# A nanobody against a DUF427 protein

The surface this nanobody covers is a patch of strands and loops, part aromatic and part charged, on a DUF427 domain-containing protein from Aurantimonadaceae. All structures and binding effects described here are computed, not measured.

Target sequence: MSDERTAQIRERITIEPAPRTVTATFEGATLARSGKALLLKERGHDPVFYLPKEDVEMALMTPTDRHTTCPWKGEARYWSIRDGEKTADNAVWAYDTPHDGVGEIAGHVAFDRRFVEVAETD

Starting nanobody: EVQLVESGGGLVQPGGSLRLSCTASGMDFSNSLMGWYRQAPGNQRELAATIFILGRTKYADSVKGRFTISRDKNTVYLQMNSLKPEDTAVYYCHLLTLDEFPEFPSYWGQGTQVTVSS

Numbering runs sequentially along each chain and follows no antibody scheme. Substitutions are always in the binder, and each variant is built from and compared with the best design so far.

## CDR1, CDR2 and the target's R114–F115 segment

The first variant is L54Q+S106Y. Binder L54 rests against target F26, E27 and F115, while S106 hydrogen-bonds to target D46. If we introduce this pair, what we see is far looser predicted binding. No reliable pose emerges, so neither substitution can be singled out.

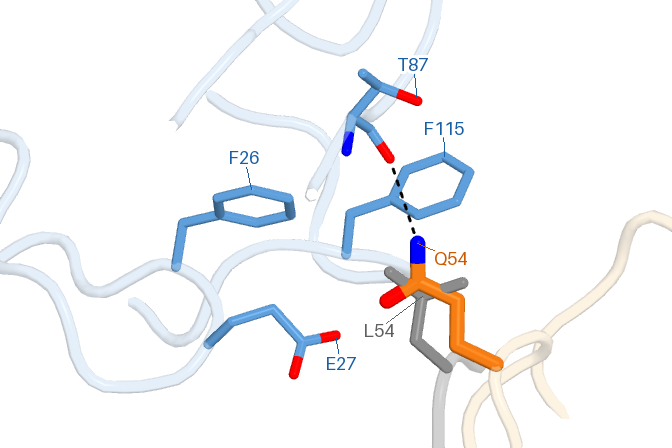
L54Q beside target F26, E27 and F115, with the old side chain gray, the new one orange and target residues blue. Throughout, dashed lines are the polar contacts of just the one model drawn; only those that persist from model to model count as bonds in the text.

I53L alters a residue that touches target R114 and F115 and shares a backbone hydrogen bond with R114. It seems to enhance predicted affinity greatly, and is carried forward. The local contacts persist, while in CDR3, L98 reaches target W93, and F101 and E103 gain hydrogen bonds to target Y95 and H45. Moving the side chain's branch away from the backbone may let the whole binder seat better.

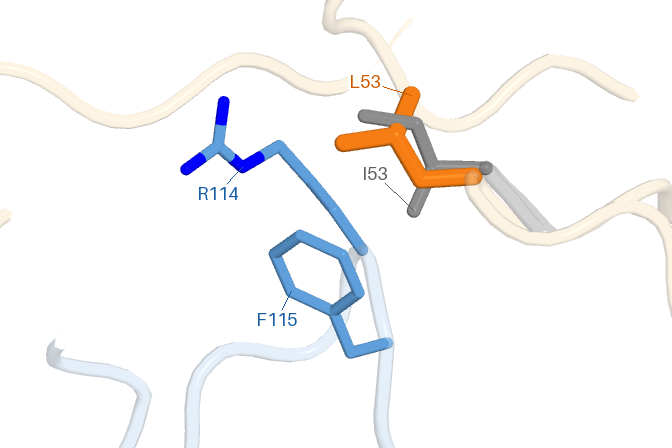
I53L with target R114 and F115.

N31L+L53Q replaces two residues that hydrogen-bond through their backbones to target R114. It would seem to leave predicted affinity far lower. Both bonds survive, so lost contacts offer little explanation. A polar amide may suit target F115 poorly, though N31L could also be responsible.

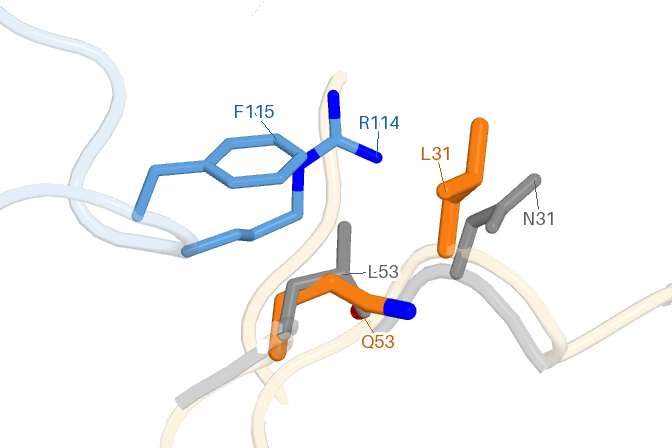
L53Q and N31L with target R114 and F115.

## CDR3 and neighboring contacts

In N31R+F101H+P102L, N31 is the residue bonded to target R114. F101 touches target C70 and P71 and bonds to Y95, and P102 lies against target Y78 and W93. For predicted binding, the combination is beneficial, and all three substitutions stay. H101 shifts its backbone bond to target K73, and L102 adds target Y95 to its contacts. Fuller packing among the aromatic rings may outweigh R31's like charge near target R114 and the loss of E103's bond to target H45, but no substitution is isolated.

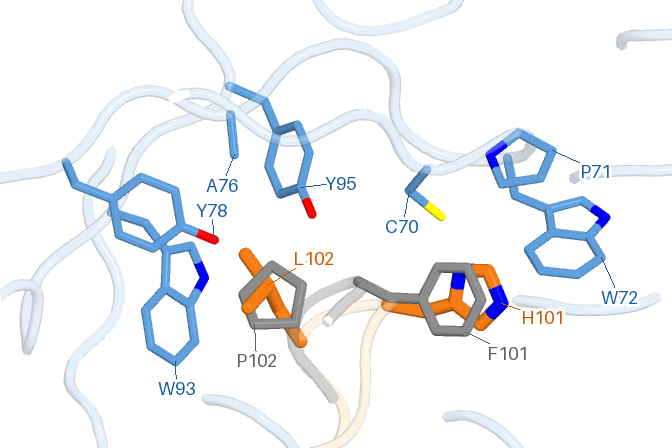
F101H and P102L with target C70, P71, Y78, W93 and Y95.

R31W+E103H+P105Q replaces R31 beside target R114, E103, which salt-bridges to target K73 but sits near acidic E42, and P105, which grazes target H45. With these in place, the model suggests about the same binding, and they are not kept. W31 reaches target F115 and H103 hydrogen-bonds to target E42, but the salt bridge and H101's contacts with target C70, P71 and K73 disappear. Gains and losses may cancel.

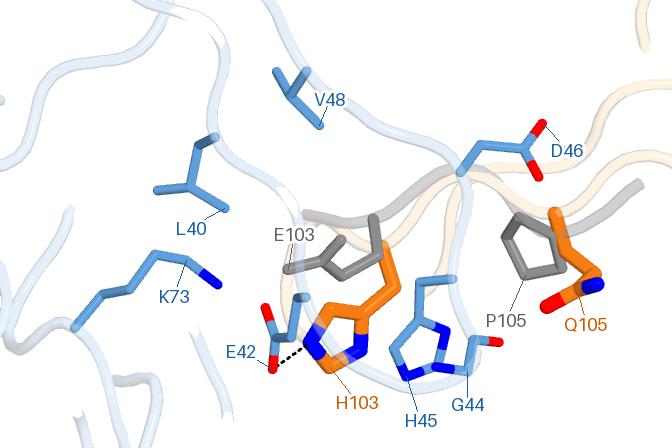
E103H and P105Q with target E42, H45, D46 and K73.

F52Y adds a hydroxyl to a CDR2 ring lying against target F115 and E117. If we introduce it, we see steady predicted binding, and F52 stays. Tyrosine makes the same contacts, its hydroxyl apparently finding no partner.

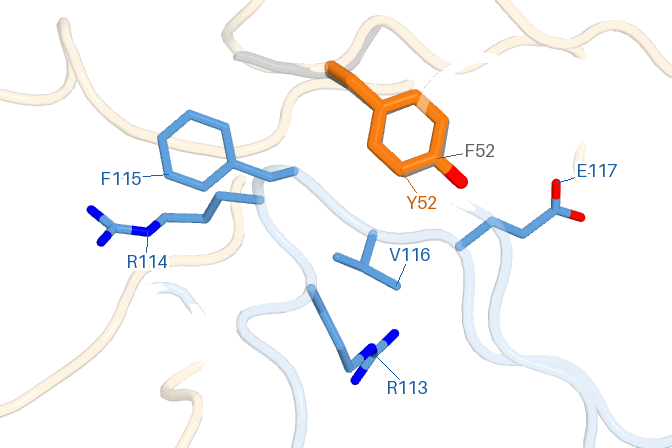
F52Y with target F115 and E117.

F104N replaces a ring nestled among target V48, W93, D112 and R113. It seems to diminish predicted affinity sharply. Asparagine hydrogen-bonds to target D112 and the R113 backbone but no longer reaches V48 or W93. The new polar bonds apparently cannot repay the loss of nonpolar packing.

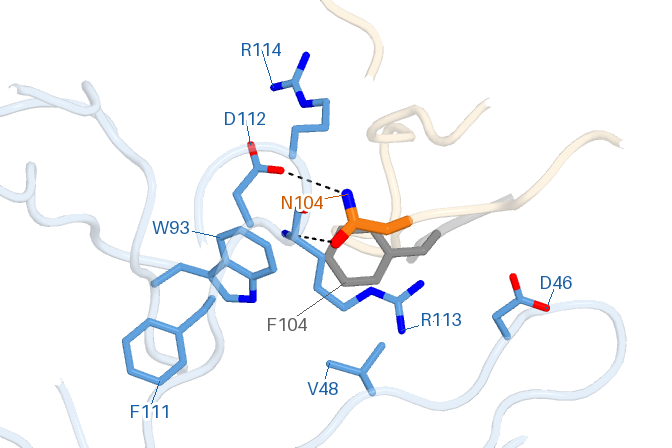
F104N with target V48, W93, D112 and R113.

## Around the target's R113, R114 and F115

L33F+L53F+L54I changes three leucines: L33 on target R114, L53 on R114 and F115, and L54 on F26, E27 and F115. It would seem to leave predicted affinity far lower. The model cannot place the binder with confidence. Two added rings might crowd target R114, but that is conjecture.

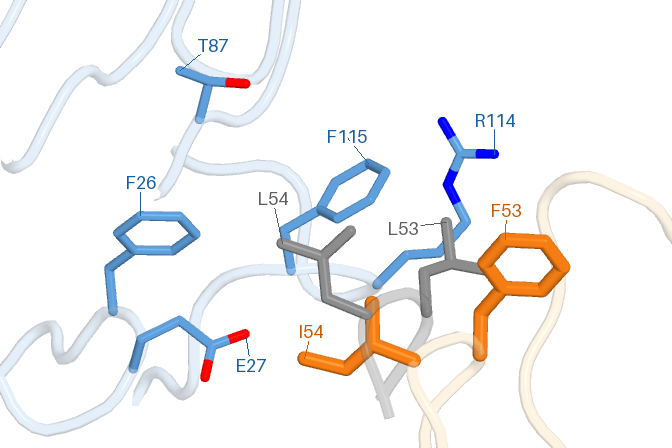
L54I and L53F with target F26, E27, R114 and F115.

L96K alters a leucine lying against target R113. For predicted binding, it is strongly detrimental. No dependable pose is found. A likely reason is that lysine puts a positive charge beside an arginine, where leucine offers uncharged packing.

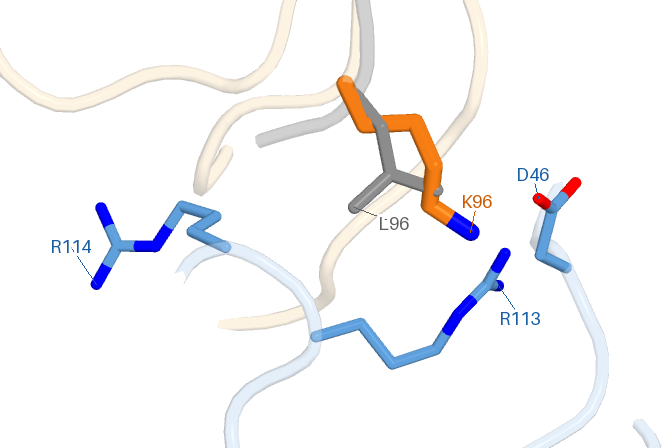
L96K, laid onto the earlier design's pose, with target D46, R113 and R114.

L33Y+L96M+T97Q changes the leucines on target R114 and R113, plus a threonine that only brushes R114. With these in place, the binder is expected to bind far worse. Its placement is again uncertain, leaving no contacts to explain the result.

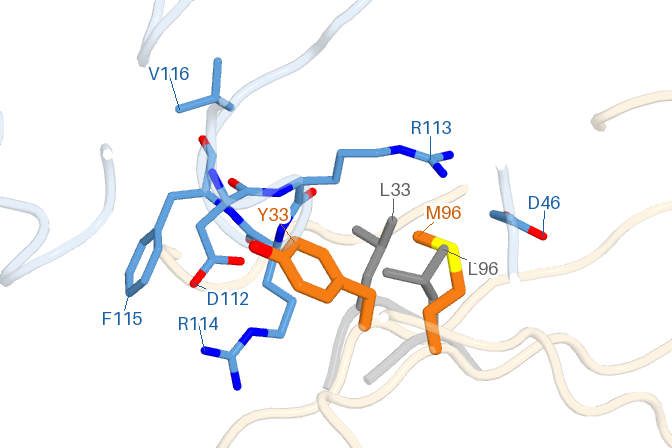
L33Y and L96M, laid onto the earlier design's pose, with target R113 and R114.

L53V+L54F+S106R replaces both CDR2 leucines on target F115 and the serine bonded to target D46. If we introduce it, we see looser predicted binding. F54 extends to target K86 and T87, and R106 salt-bridges to target D46 but approaches the like-charged R113. Meanwhile, CDR3 loses L98's contact with target W93 and H101's with C70 and P71, which may outweigh the local gains.

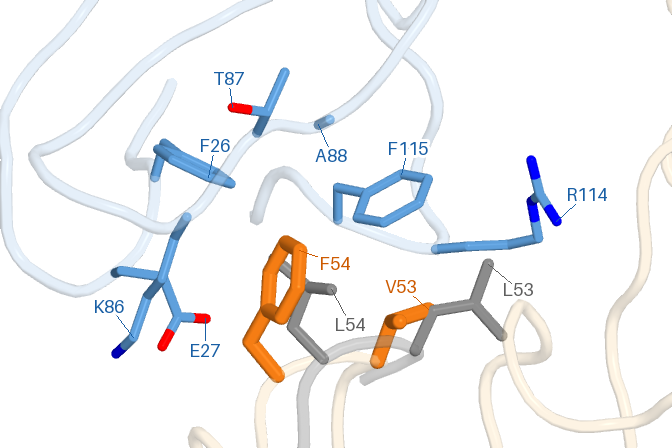
L54F and L53V with target F26, K86, T87, R114 and F115.

R31T+R56I+L96I changes residues that meet target R114, E27 and R113, respectively. It seems to diminish predicted affinity. T31 adds a hydrogen bond to target R114 and I56 still touches target E27, but I96 only skims target R113. Looser packing there is one possible cause, as is removing a positive charge from beside target E27.

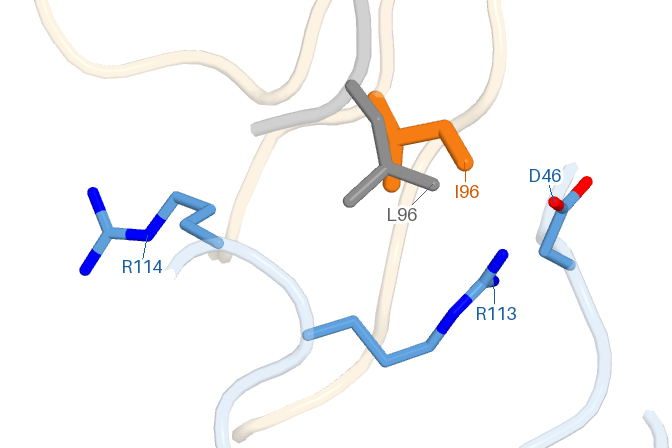
L96I with target D46, R113 and R114.

S32T+L54Y alters a serine in glancing contact with target R114 and the leucine on target F26, E27 and F115. It would seem to leave predicted affinity far lower. T32 remains peripheral, while Y54 retains only target F115. Losing target F26 and E27 is the likelier cause, although the two substitutions are not tested apart.

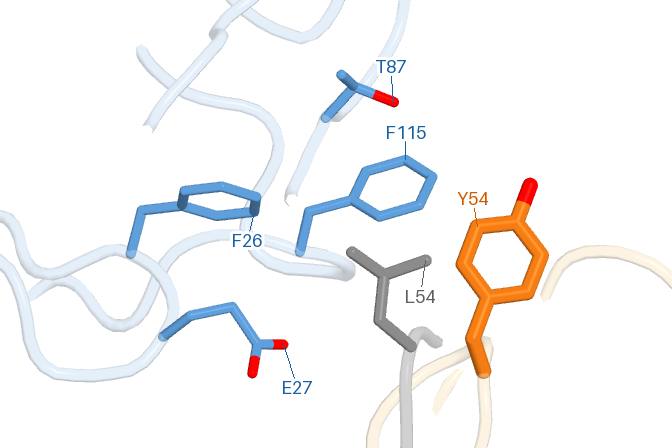
L54Y with target F26, E27 and F115.

## The target's H45 loop and aromatic patch

S32A+P105I changes two residues that scarcely meet the target, at R114 and H45 respectively. For predicted binding, the pair is beneficial, and both are carried forward. A32 stays marginal, whereas I105 now lies against target H45. That added packing may explain the gain, though alanine could contribute.

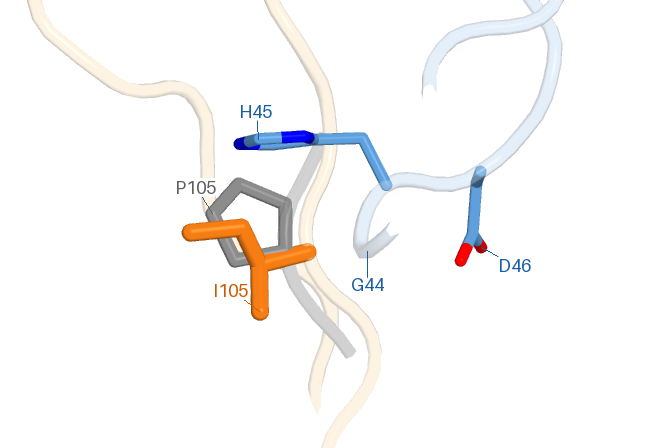
P105I with target G44, H45 and D46.

R31K+L53I+L102F replaces two residues bonded to target R114 and the leucine among target Y78, W93 and Y95. With these in place, the binder is expected to bind far worse. F102 leaves all three rings for target R66, and L98 and H101 also lose packing. The larger side chain may not fit, but this variant also undoes I53L, which alone had a large predicted effect.

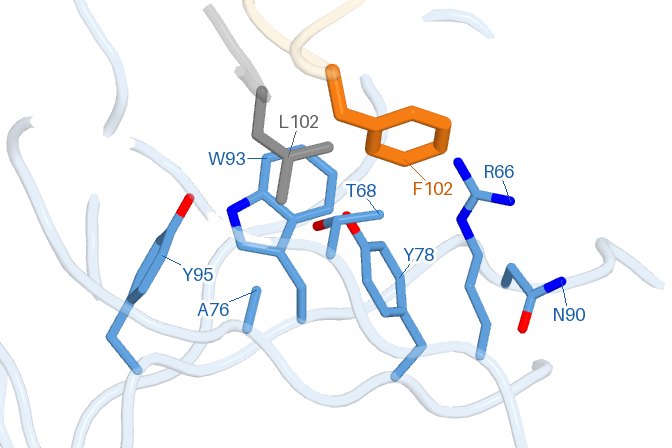
L102F with target R66, Y78, W93 and Y95.

## From the target's E117 to R113

F52Y returns in the updated design, where F52 touches target R114, F115 and E117. If we introduce it, we again see steady predicted binding, and it is not adopted. Tyrosine keeps target F115 and E117 but loses R114, apparently at little cost.

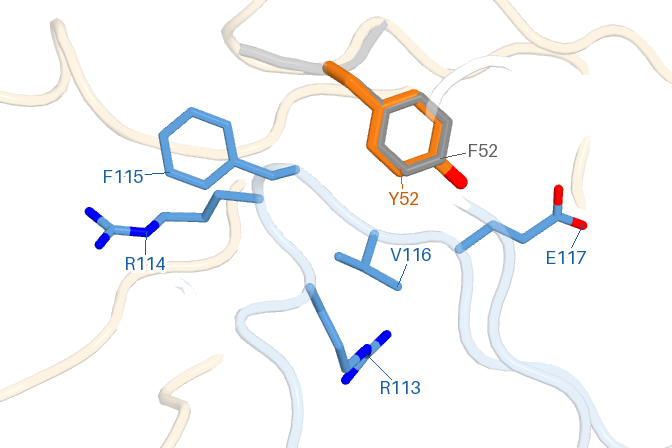
F52Y with target R114, F115 and E117.

K58I replaces a lysine that both touches and salt-bridges to target E117. It seems to leave predicted affinity intact, and K58 stays. Isoleucine keeps the packing without the charge, suggesting that the bridge adds little, as is common where water competes for charged groups.

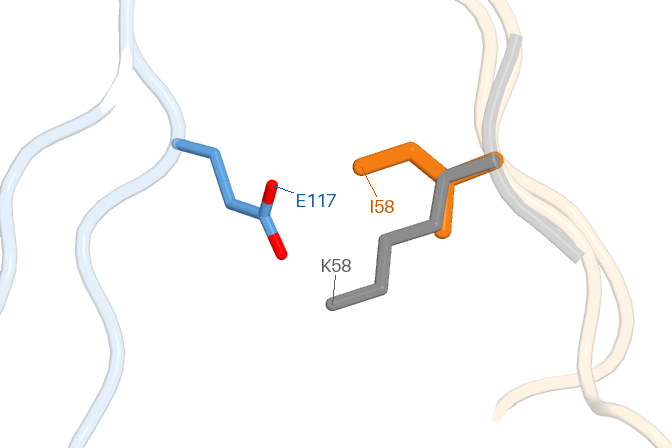
K58I with target E117.

R31Q+L96Y changes the arginine bonded to target R114 and the leucine on target R113. It would seem to leave predicted affinity far lower. Q31 keeps the backbone bond, and Y96 touches target D46 and hydrogen-bonds to R113. These contacts do not explain the decline, though tyrosine's bulk may strain the fit.

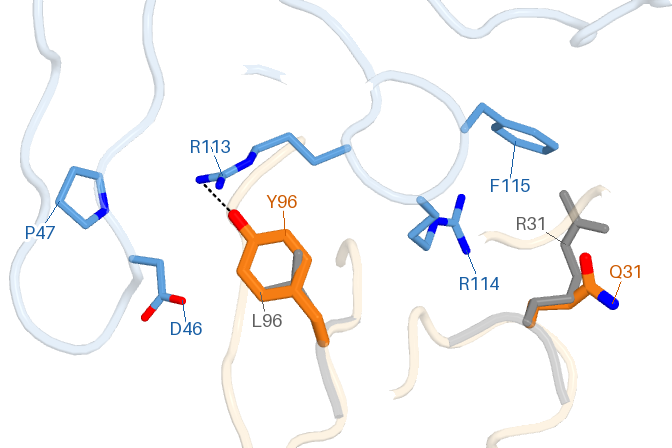
L96Y and R31Q with target D46, R113 and R114.

## What the target wants

The best design overall carries N31R+S32A+I53L+F101H+P102L+P105I. It is predicted to bind far better than the starting nanobody, and its interface is modelled with confidence.

Final nanobody: EVQLVESGGGLVQPGGSLRLSCTASGMDFSRALMGWYRQAPGNQRELAATIFLLGRTKYADSVKGRFTISRDKNTVYLQMNSLKPEDTAVYYCHLLTLDEHLEFISYWGQGTQVTVSS

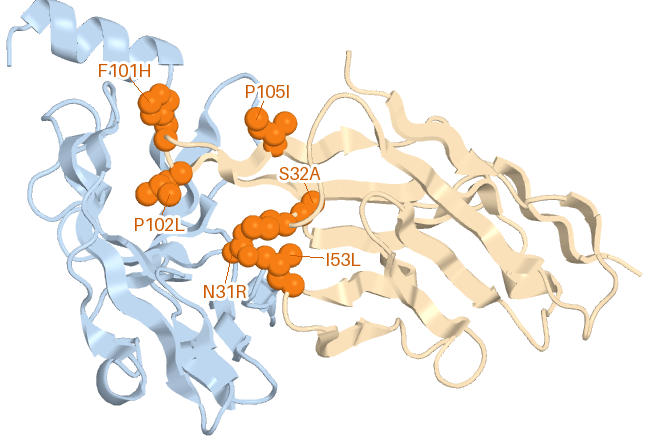
The final complex, with the target pale blue, the binder pale orange and side chains that differ from the start as orange spheres.

The predictions favor well-fitted nonpolar side chains over extra polar bonds. Single substitutions give the clearest evidence: leucine at binder position 53 against target R114 and F115, leucine rather than lysine at 96 beside target R113, and phenylalanine rather than asparagine at 104 against target V48 and W93.

Combined substitutions give weaker support to L54 on target F26, E27 and F115, L102 among target Y78, W93 and Y95, and I105 on target H45. Position 31 keeps its backbone bond to target R114 with many side chains, position 52 accepts phenylalanine or tyrosine, and position 58 does not need its charge.

The predictions argue against a positive charge at 96, a small polar residue at 104 and a return to isoleucine at 53. Larger rings at 33, 53, 54, 96 and 102 also warrant caution, since they appear only in combinations predicted to bind worse.